# Mutating an antibody Fv against a CSD domain-containing protein

The target, a CSD domain-containing protein: MSEGTVKWFNKKKNFGFIESEGQEDIFFHGSKIVDHGFFGLQANDRVTFEVRDTPQGRQAVNVKVTGN

The starting antibody Fv: VH: QVQLVQSGAEVKKPGASVKVSCKASGYTFTNHDMHWVRQAPGQGLEWMGYIAIAKGKAKYNEKFRGKATMTSDTSASTAYMELSSLRSDDTAVYYCARTPLNGRAMDYWGQGTTVTVSS VL: DIVMTQSPSTLSASVGDRVTITCKASQDVVELLAWYQQKPGKAPKLLISDADDRASGVPSRFSGSGSGTEFTLTISSLQPDDFATYFCQQLMSYPFTFGQGTKLEIK

Modelled complex:
């Protein structure tokens, strides 16, 4: 379980990056969002997530907005 | 209007160091990351790394780890790249390039700094 | 490292021609692919971000397409100002590798 802040999310392309303390920005696809909150995923939303190692690098899965 | 102005051309001998500057204007310097890209004579583009200006932390292409050091001075809106232990194959044009708030493509580039390493 | 392979390496064409440049990635880069134009002695200029988003001020004759591992840059009606070298760059995984470039020359 990792925590971070949405750096940006591109709704048209359905992907974005999460900024996390002590780590590089981490890619996530919109299909890996489990809970986006009432207003949809937005920049600066705080999130929890899990990291998966892939050939393209680390990706976030099970992305959930916190502080609803 | 976004502008990146780099320091002038440098001629160095093998073993020396060089520090290239990249002065930014026309935007909030700390909101954007700064990348460095090199181009050897007659060659393509090679990504060297970037510095996250807000955090003052750099990420390097492993090829250049130990060769390049990327820093910034937020009070001067200036990014720097220092190359150490110069060799003749470090002869290239070195570019700084920023990225936008919501993307990774390099939307503005400096004019380039030619570094020539010759004995 | 993700290898980006452009084709062709050199392309000869005439003003008014429609030209297509292809970029292939060795791994899936989703749509994190940019295209740049570079003229001799000058810095690269961003043309396309995120595979198909034209940068501000770029003429509409430039378009990009693709996702995953195969991408194209198309110039619909070649103008004299378009003779340059074109590079793709993947922006999914570090290091952010460029293709080797495609030189577009006057026929």
């Amino acid at each position: 379980m990792s925590e971070g802040t949405v750096k940006w999310f591109n709704k048209k392309k359905n992907f974005g990056f999460i900024e996390s303390e002590g780590q590089e920005d981490i890619f996530f696809h919109g299909s890996k969002i489990v809970d986006h909150g009432f207003f949809g995923l937005q920049a600066n939303d705080r999130v929890t997530f899990e990291v998966r190692d892939t050939p393209q690098g680390r990706q976030a899965v099970n992305v959930k907005v916190t502080g609803n | 209007q976004v502008q990146l102005v780099q320091s002038g051309a440098e001629v160095k001998k093998p073993g020396a160091s060089v520090k290239v500057s990249c002065k930014a204007s026309g935007y909030t310097f700390t909101n954007h990351d700064m990348h460095w890209v090199r181009q050897a004579p007659g060659q393509g583009l090679e990504w060297m790394g970037y510095i996250a200006i807000a955090k003052g932390k750099a990420k390097y292409n492993e090829k250049f780890r130990g060769k390049a050091t990327m820093t910034s001075d937020t009070s001067a809106s200036t990014a720097y790249m220092e190359l150490s232990s110069l060799r003749s194959d470090d002869t290239a044009v070195y570019y700084c390039a920023r990225t936008p708030l919501n993307g990774r493509a390099m939307d503005y580039w400096g004019q380039g700094t030619t570094v020539t390493v010759s004995s | 490292d993700i290898v980006m392979t452009q084709s062709p390496s050199t392309l000869s064409a005439s003003v008014g021609d429609r030209v297509t440049i292809t970029c292939k990635a060795s791994q899936d880069v989703v749509e994190l692919l940019a295209w740049y134009q570079q003229k001799p002695g000058k810095a690269p200029k961003l043309l396309i971000s995120d595979a198909d988003d034209r940068a501000s001020g770029v003429p509409s004759r430039f378009s990009g397409s693709g996702s995953g591992t195969e991408f194209t840059l198309t110039i619909s009606s070649l103008q004299p100002d378009d003779f340059a070298t074109y590079f793709c760059q993947q922006l999914m995984s570090y290091p952010f590798t460029f293709g080797q470039g495609t030189k577009l020359e006057i026929k």

The target site combines aromatic strand residues (Trp8, Phe15, Phe17, Phe27) with basic Lys7 and Lys13, acidic Glu19, Glu24 and Asp25, and a loop carrying Pro55 and Gln56. Numbering runs sequentially along each chain, not by an antibody scheme.

Nothing here is measured: all structures and effects on binding are a model's predictions. Each trial mutates the running best, initially the starting Fv, and is compared with it.

## Trial 1: heavy-chain G103L

What happens when a CDR-H3 glycine becomes leucine?

Result: The modelled interface deteriorates sharply, and the mutation is dropped. Heavy-chain Gly103 only grazes target Trp8, and with leucine the antibody cannot be placed reliably on the target. The loop may lack room for a bulky side chain here.

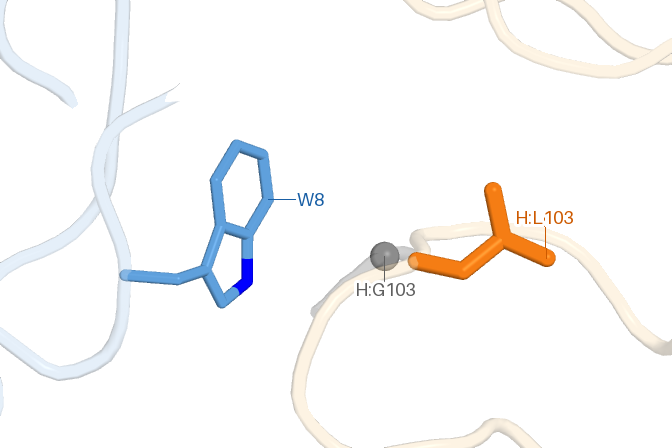
Heavy-chain G103L beside target Trp8, with the old side chain gray, the new one orange and the target blue. Throughout, dashed lines are the polar contacts of just the one model drawn; a bond that most other predictions lack is treated as absent in the text.

## Trial 2: heavy-chain H32Y and L101S

How do tyrosine in CDR-H1 and serine in CDR-H3 fare together?

Result: Predicted binding is essentially unchanged, so neither is kept. Heavy-chain position 32 makes no lasting target contact with either ring. Heavy-chain Leu101 brushes target Trp8, and serine brushes Trp8 and Lys7, so there seems little to gain or lose.

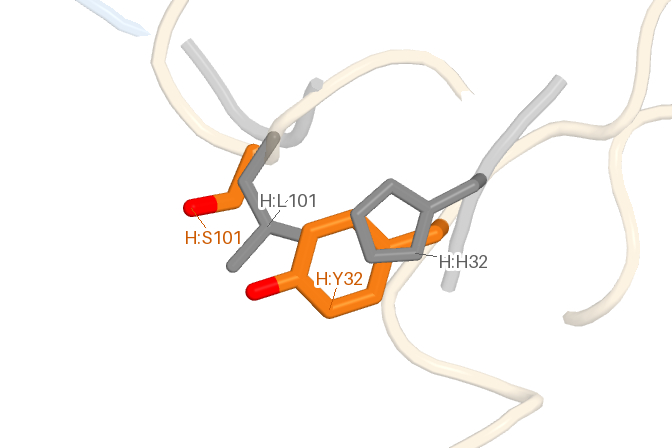
Heavy-chain L101S and H32Y, with no target residue near enough to draw.

## Trial 3: heavy-chain N31D and N102E

What follows when asparagines in CDR-H1 and CDR-H3 become acidic?

Result: The modelled interface holds about level, and the starting Fv remains the running best. Heavy-chain position 31 has no steady contact before or after. At heavy-chain position 102, glutamate rests against target Trp8 as asparagine does, suggesting that another polar side chain can serve.

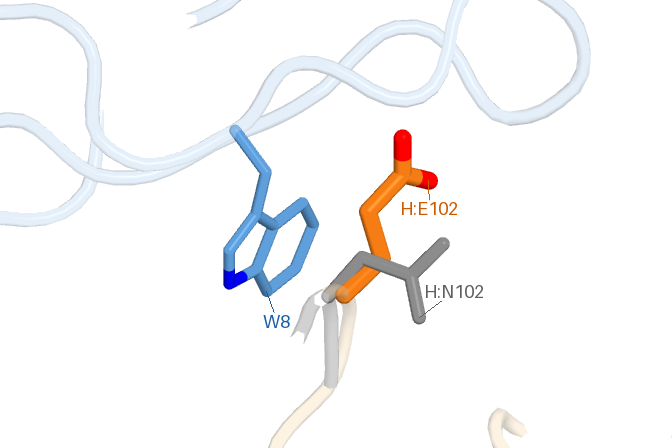
Heavy-chain N102E beside target Trp8.

## Trial 4: heavy-chain K59L and G103S

What do leucine in CDR-H2 and serine in CDR-H3 do?

Result: The pair is predicted to stabilize the complex, and both are carried forward. Heavy-chain Leu59 lies against target Glu24, as the lysine did, so this contact apparently needs no positive charge. Heavy-chain Ser103, like glycine, only skims target Trp8, while heavy-chain Asn102 loses its packing on that ring. These contacts do not explain the gain, and neither mutation can be credited alone.

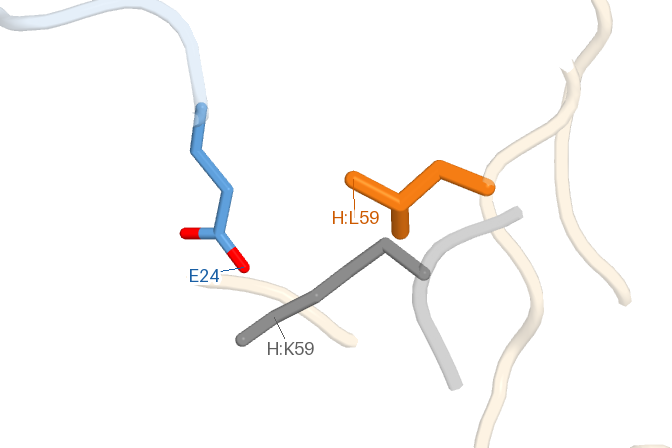
Heavy-chain K59L beside target Glu24.

## Trial 5: heavy-chain D33K and light-chain M92V

What comes of reversing a CDR-H1 charge while shortening a CDR-L3 side chain?

Result: This variant is predicted to bind far worse and is discarded. In the running best, heavy-chain Asp33 forms a salt bridge with target Lys7, and light-chain Met92 lies against target Phe27 and Gln56. The variant has no dependable pose. Lysine may repel target Lys7 and valine may lack methionine's reach, but their effects cannot be separated.

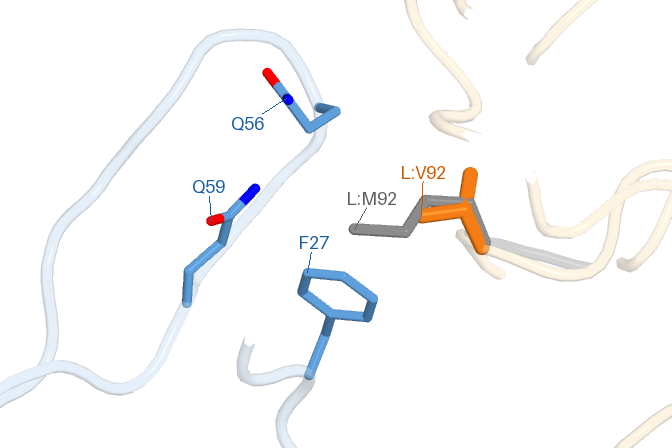
Light-chain M92V, laid onto the earlier design's pose, with target Phe27, Gln56 and Gln59.

## Trial 6: heavy-chain A52R

What if a small CDR-H2 alanine becomes a long, positive arginine?

Result: The modelled interface improves, giving a new running best. Heavy-chain Ala52 has no steady contact, whereas arginine packs against target Glu19 and forms salt bridges with it and target Asp25. These attractions probably outweigh the nearby like charge of target Lys7. Light-chain Val30 also gains packing against target Phe15.

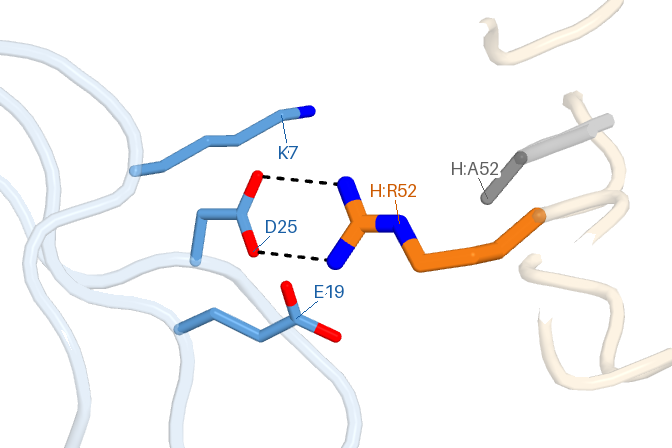
Heavy-chain A52R with target Lys7, Glu19 and Asp25.

## Trial 7: heavy-chain L59H and light-chain L32W

How does the complex respond when rings replace leucines in CDR-H2 and CDR-L1?

Result: The pair is expected to hurt binding severely, so both leucines stay. Heavy-chain Leu59 meets target Glu24, and light-chain Leu32 nestles against target Phe15, Phe17 and Phe27. No trustworthy pose emerges for the variant. Tryptophan may crowd the phenylalanines, though histidine could also contribute.

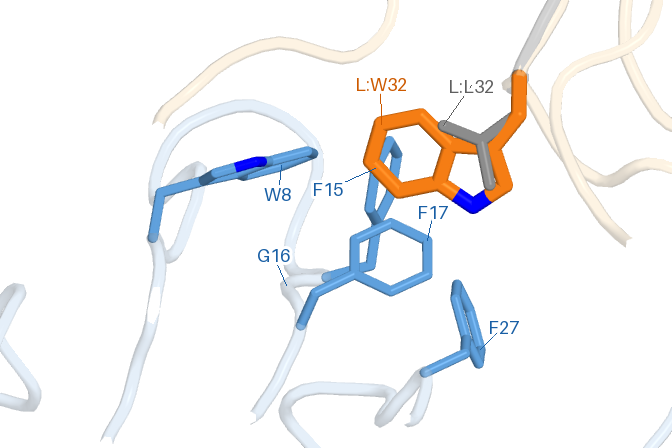
Light-chain L32W, laid onto the earlier design's pose, with target Trp8, Phe15, Phe17 and Phe27.

## Trial 8: heavy-chain L59T and light-chain D28N

What is the effect of threonine in CDR-H2 with asparagine in CDR-L1?

Result: The variant is predicted to bind worse and is set aside. Heavy-chain Thr59 loses leucine's contact with target Glu24, perhaps because it is shorter. Light-chain Asn28 settles against target Gln56, which aspartate hardly reached. Meanwhile, light-chain Val30 loses its packing on target Phe15, and light-chain Glu31 its salt bridge to target Lys13. Either mutation could be responsible.

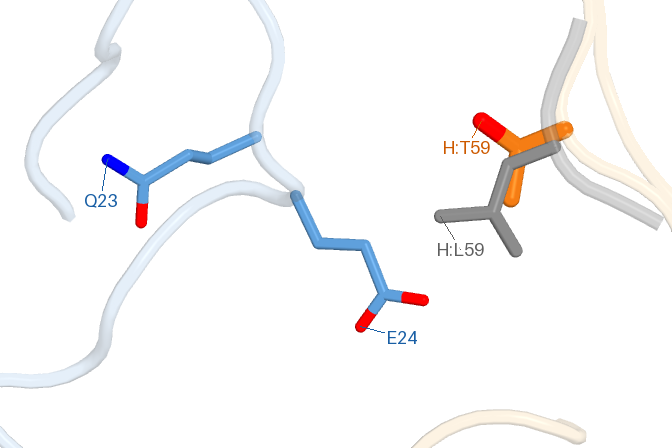
Heavy-chain L59T with target Gln23 and Glu24.

## Trial 9: light-chain E31W and Y94D

What happens when CDR-L1 trades an acid for an aromatic and CDR-L3 does the reverse?

Result: The modelled interface deteriorates, and neither is kept. Light-chain Trp31 packs against target Lys13 and Phe15 but gives up glutamate's salt bridge to that lysine. Light-chain Asp94 replaces tyrosine's packing on target Glu24 with a nearby like charge. Light-chain Asp28 gains a hydrogen bond to target Gln56, while light-chain Val30, Asp50 and Ser93 lose contacts. Poorer charge matching is a plausible cause.

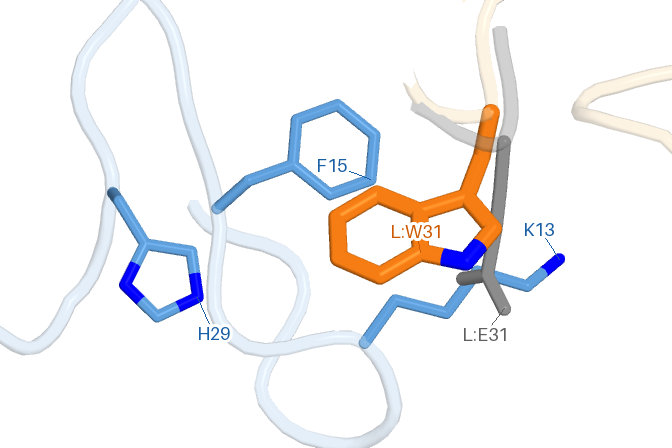
Light-chain E31W with target Lys13, Phe15 and His29.

## Trial 10: light-chain L32Y

How does tyrosine compare with leucine at this CDR-L1 position?

Result: It is predicted to destabilize the complex greatly, so leucine stays. Light-chain Leu32 fits against target Phe15, Phe17 and Phe27, whereas the tyrosine variant cannot be positioned with confidence. Together with trial 7, this suggests that the cluster suits a compact aliphatic group better than a large ring.

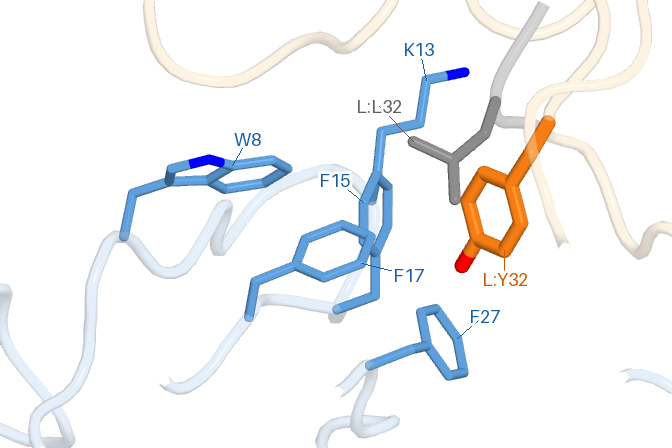
Light-chain L32Y with target Trp8, Lys13, Phe15, Phe17 and Phe27.

## Trial 11: heavy-chain L101E and S103D

What does a pair of acids do in CDR-H3?

Result: Much worse binding is predicted, and the pair is dropped. Both positions touch target Trp8 only lightly, before and after. Elsewhere, light-chain Val30 and Asp50 lose packing on target Phe15 and Lys13 respectively, though light-chain Asp28 gains it on target Gln56. The local contacts do not explain so large a decline; the added charge may disturb the loop.

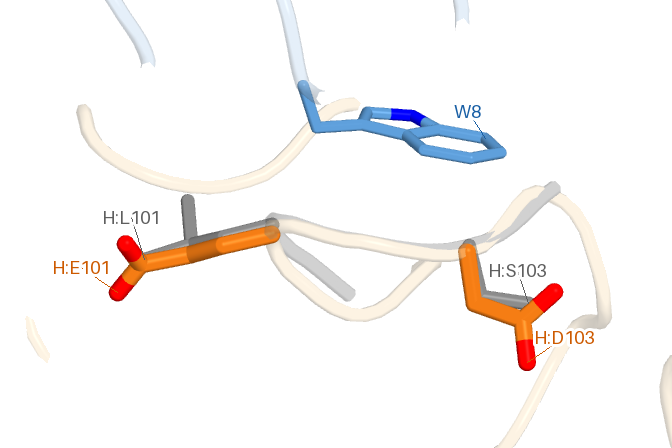
Heavy-chain L101E and S103D beside target Trp8.

## Trial 12: heavy-chain R104M and light-chain D53E

What if a CDR-H3 arginine becomes methionine while a CDR-L2 acid lengthens?

Result: The modelled interface deteriorates steeply, leaving the running best unchanged. Heavy-chain Met104 keeps arginine's contact with target Phe17 and adds target Lys7 and Trp8. Light-chain Glu53 rests against target Lys13 without aspartate's salt bridge. The extra packing apparently cannot replace what is lost, but this trial alone cannot say which mutation matters.

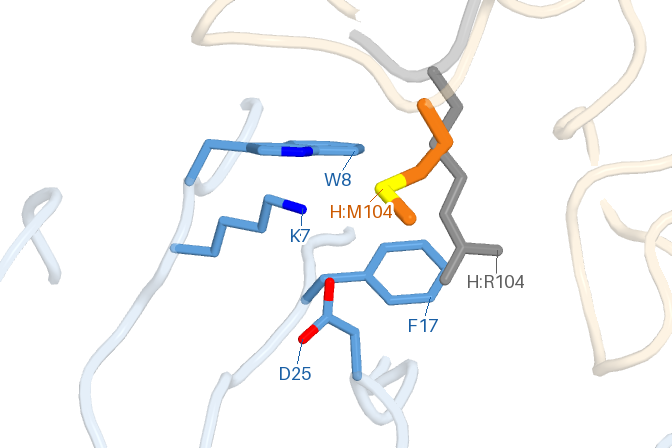
Heavy-chain R104M with target Lys7, Trp8, Phe17 and Asp25.

## Trial 13: light-chain Q27M and D53E

How does the same CDR-L2 mutation fare alongside methionine in CDR-L1?

Result: This pair is expected to help binding, and both join the running best. Light-chain Gln27 only brushes target Pro55 and Gln56, whereas methionine packs against the nonpolar proline ring. Light-chain Glu53 again trades the salt bridge to target Lys13 for packing. The proline contact may supply the gain, though neither mutation is isolated. The comparison also points to heavy-chain R104M as the likelier problem in trial 12.

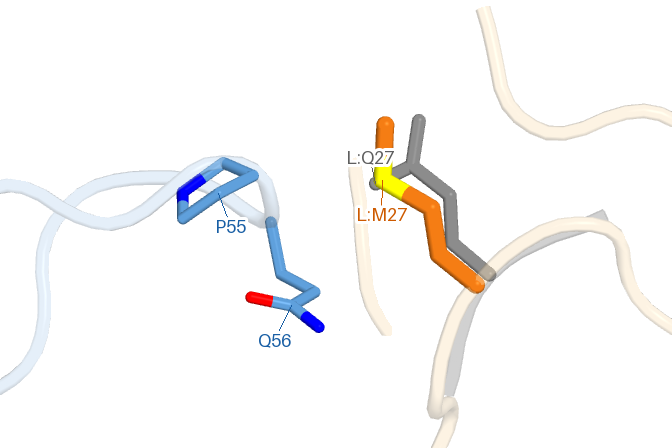
Light-chain Q27M with target Pro55 and Gln56.

## Trial 14: heavy-chain R104V

What follows when valine replaces the CDR-H3 arginine?

Result: The antibody is predicted to bind far worse, so arginine stays. Heavy-chain Arg104 lies against target Phe17, while valine scarcely reaches that ring or target Trp8. Since the longer methionine also appears in a much poorer variant, arginine's flat, charged tip, well suited to aromatic faces, may matter beyond length alone.

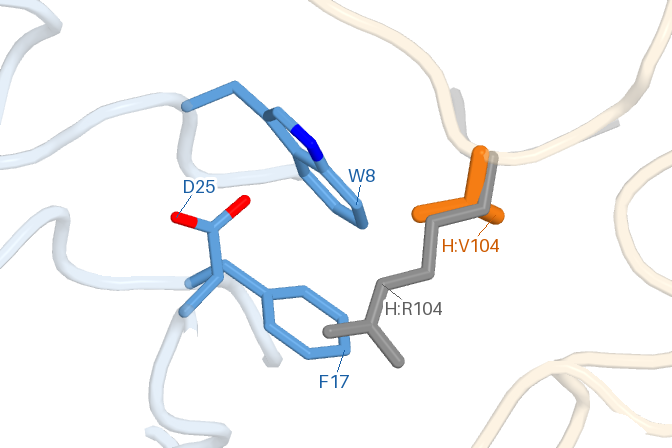
Heavy-chain R104V with target Trp8, Phe17 and Asp25.

## Trial 15: heavy-chain N102L

What happens when a CDR-H3 asparagine becomes the similarly sized, nonpolar leucine?

Result: The mutation is expected to hurt binding and is not kept. Both side chains pack against target Trp8, so the contacts leave the decline unexplained. Glutamate is tolerated in trial 3, which suggests a preference for polarity here.

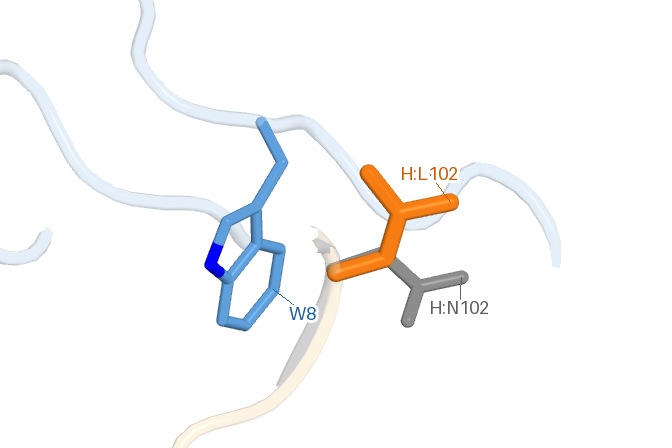
Heavy-chain N102L beside target Trp8.

## The overall best: heavy-chain A52R, K59L and G103S with light-chain Q27M and D53E

The design from trial 13 has a confidently modelled interface and is predicted to bind far better than the starting Fv.

Its sequence: VH: QVQLVQSGAEVKKPGASVKVSCKASGYTFTNHDMHWVRQAPGQGLEWMGYIRIAKGKALYNEKFRGKATMTSDTSASTAYMELSSLRSDDTAVYYCARTPLNSRAMDYWGQGTTVTVSS VL: DIVMTQSPSTLSASVGDRVTITCKASMDVVELLAWYQQKPGKAPKLLISDADERASGVPSRFSGSGSGTEFTLTISSLQPDDFATYFCQQLMSYPFTFGQGTKLEIK

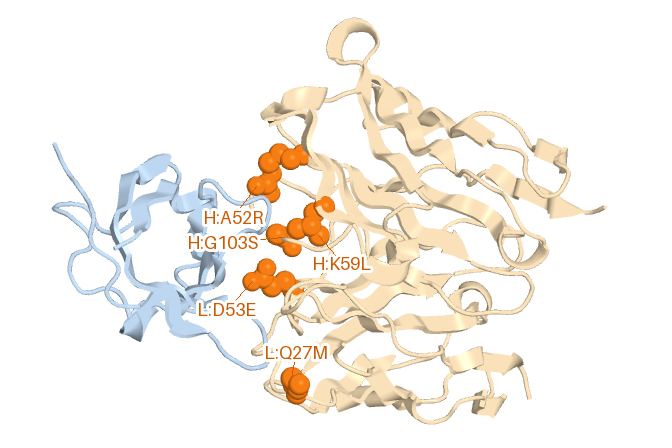
The whole final complex, with the target pale blue, the binder pale orange and side chains that differ from the start as orange spheres.

## What this target wants from a binder

On the target's aromatic patch, the predictions favor a compact aliphatic side chain at light-chain position 32 and arginine at heavy-chain position 104, with light-chain Val30 and Met92 adding nonpolar packing.

Around it, they favor complementary charges: heavy-chain Arg52 and Lys55 toward target Glu19, with the arginine also reaching target Asp25; heavy-chain Asp33 toward target Lys7; and light-chain Glu31 and Asp52 toward target Lys13. Heavy-chain Leu59 and light-chain Tyr94 against target Glu24, and light-chain Met27 against target Pro55, also appear useful, although that evidence comes from paired mutations.

The predictions favor keeping heavy-chain position 102 polar and position 103 small. They argue against large rings at light-chain position 32, acids at both heavy-chain positions 101 and 103, and like charges facing target Lys7 or Glu24 without a compensating salt bridge.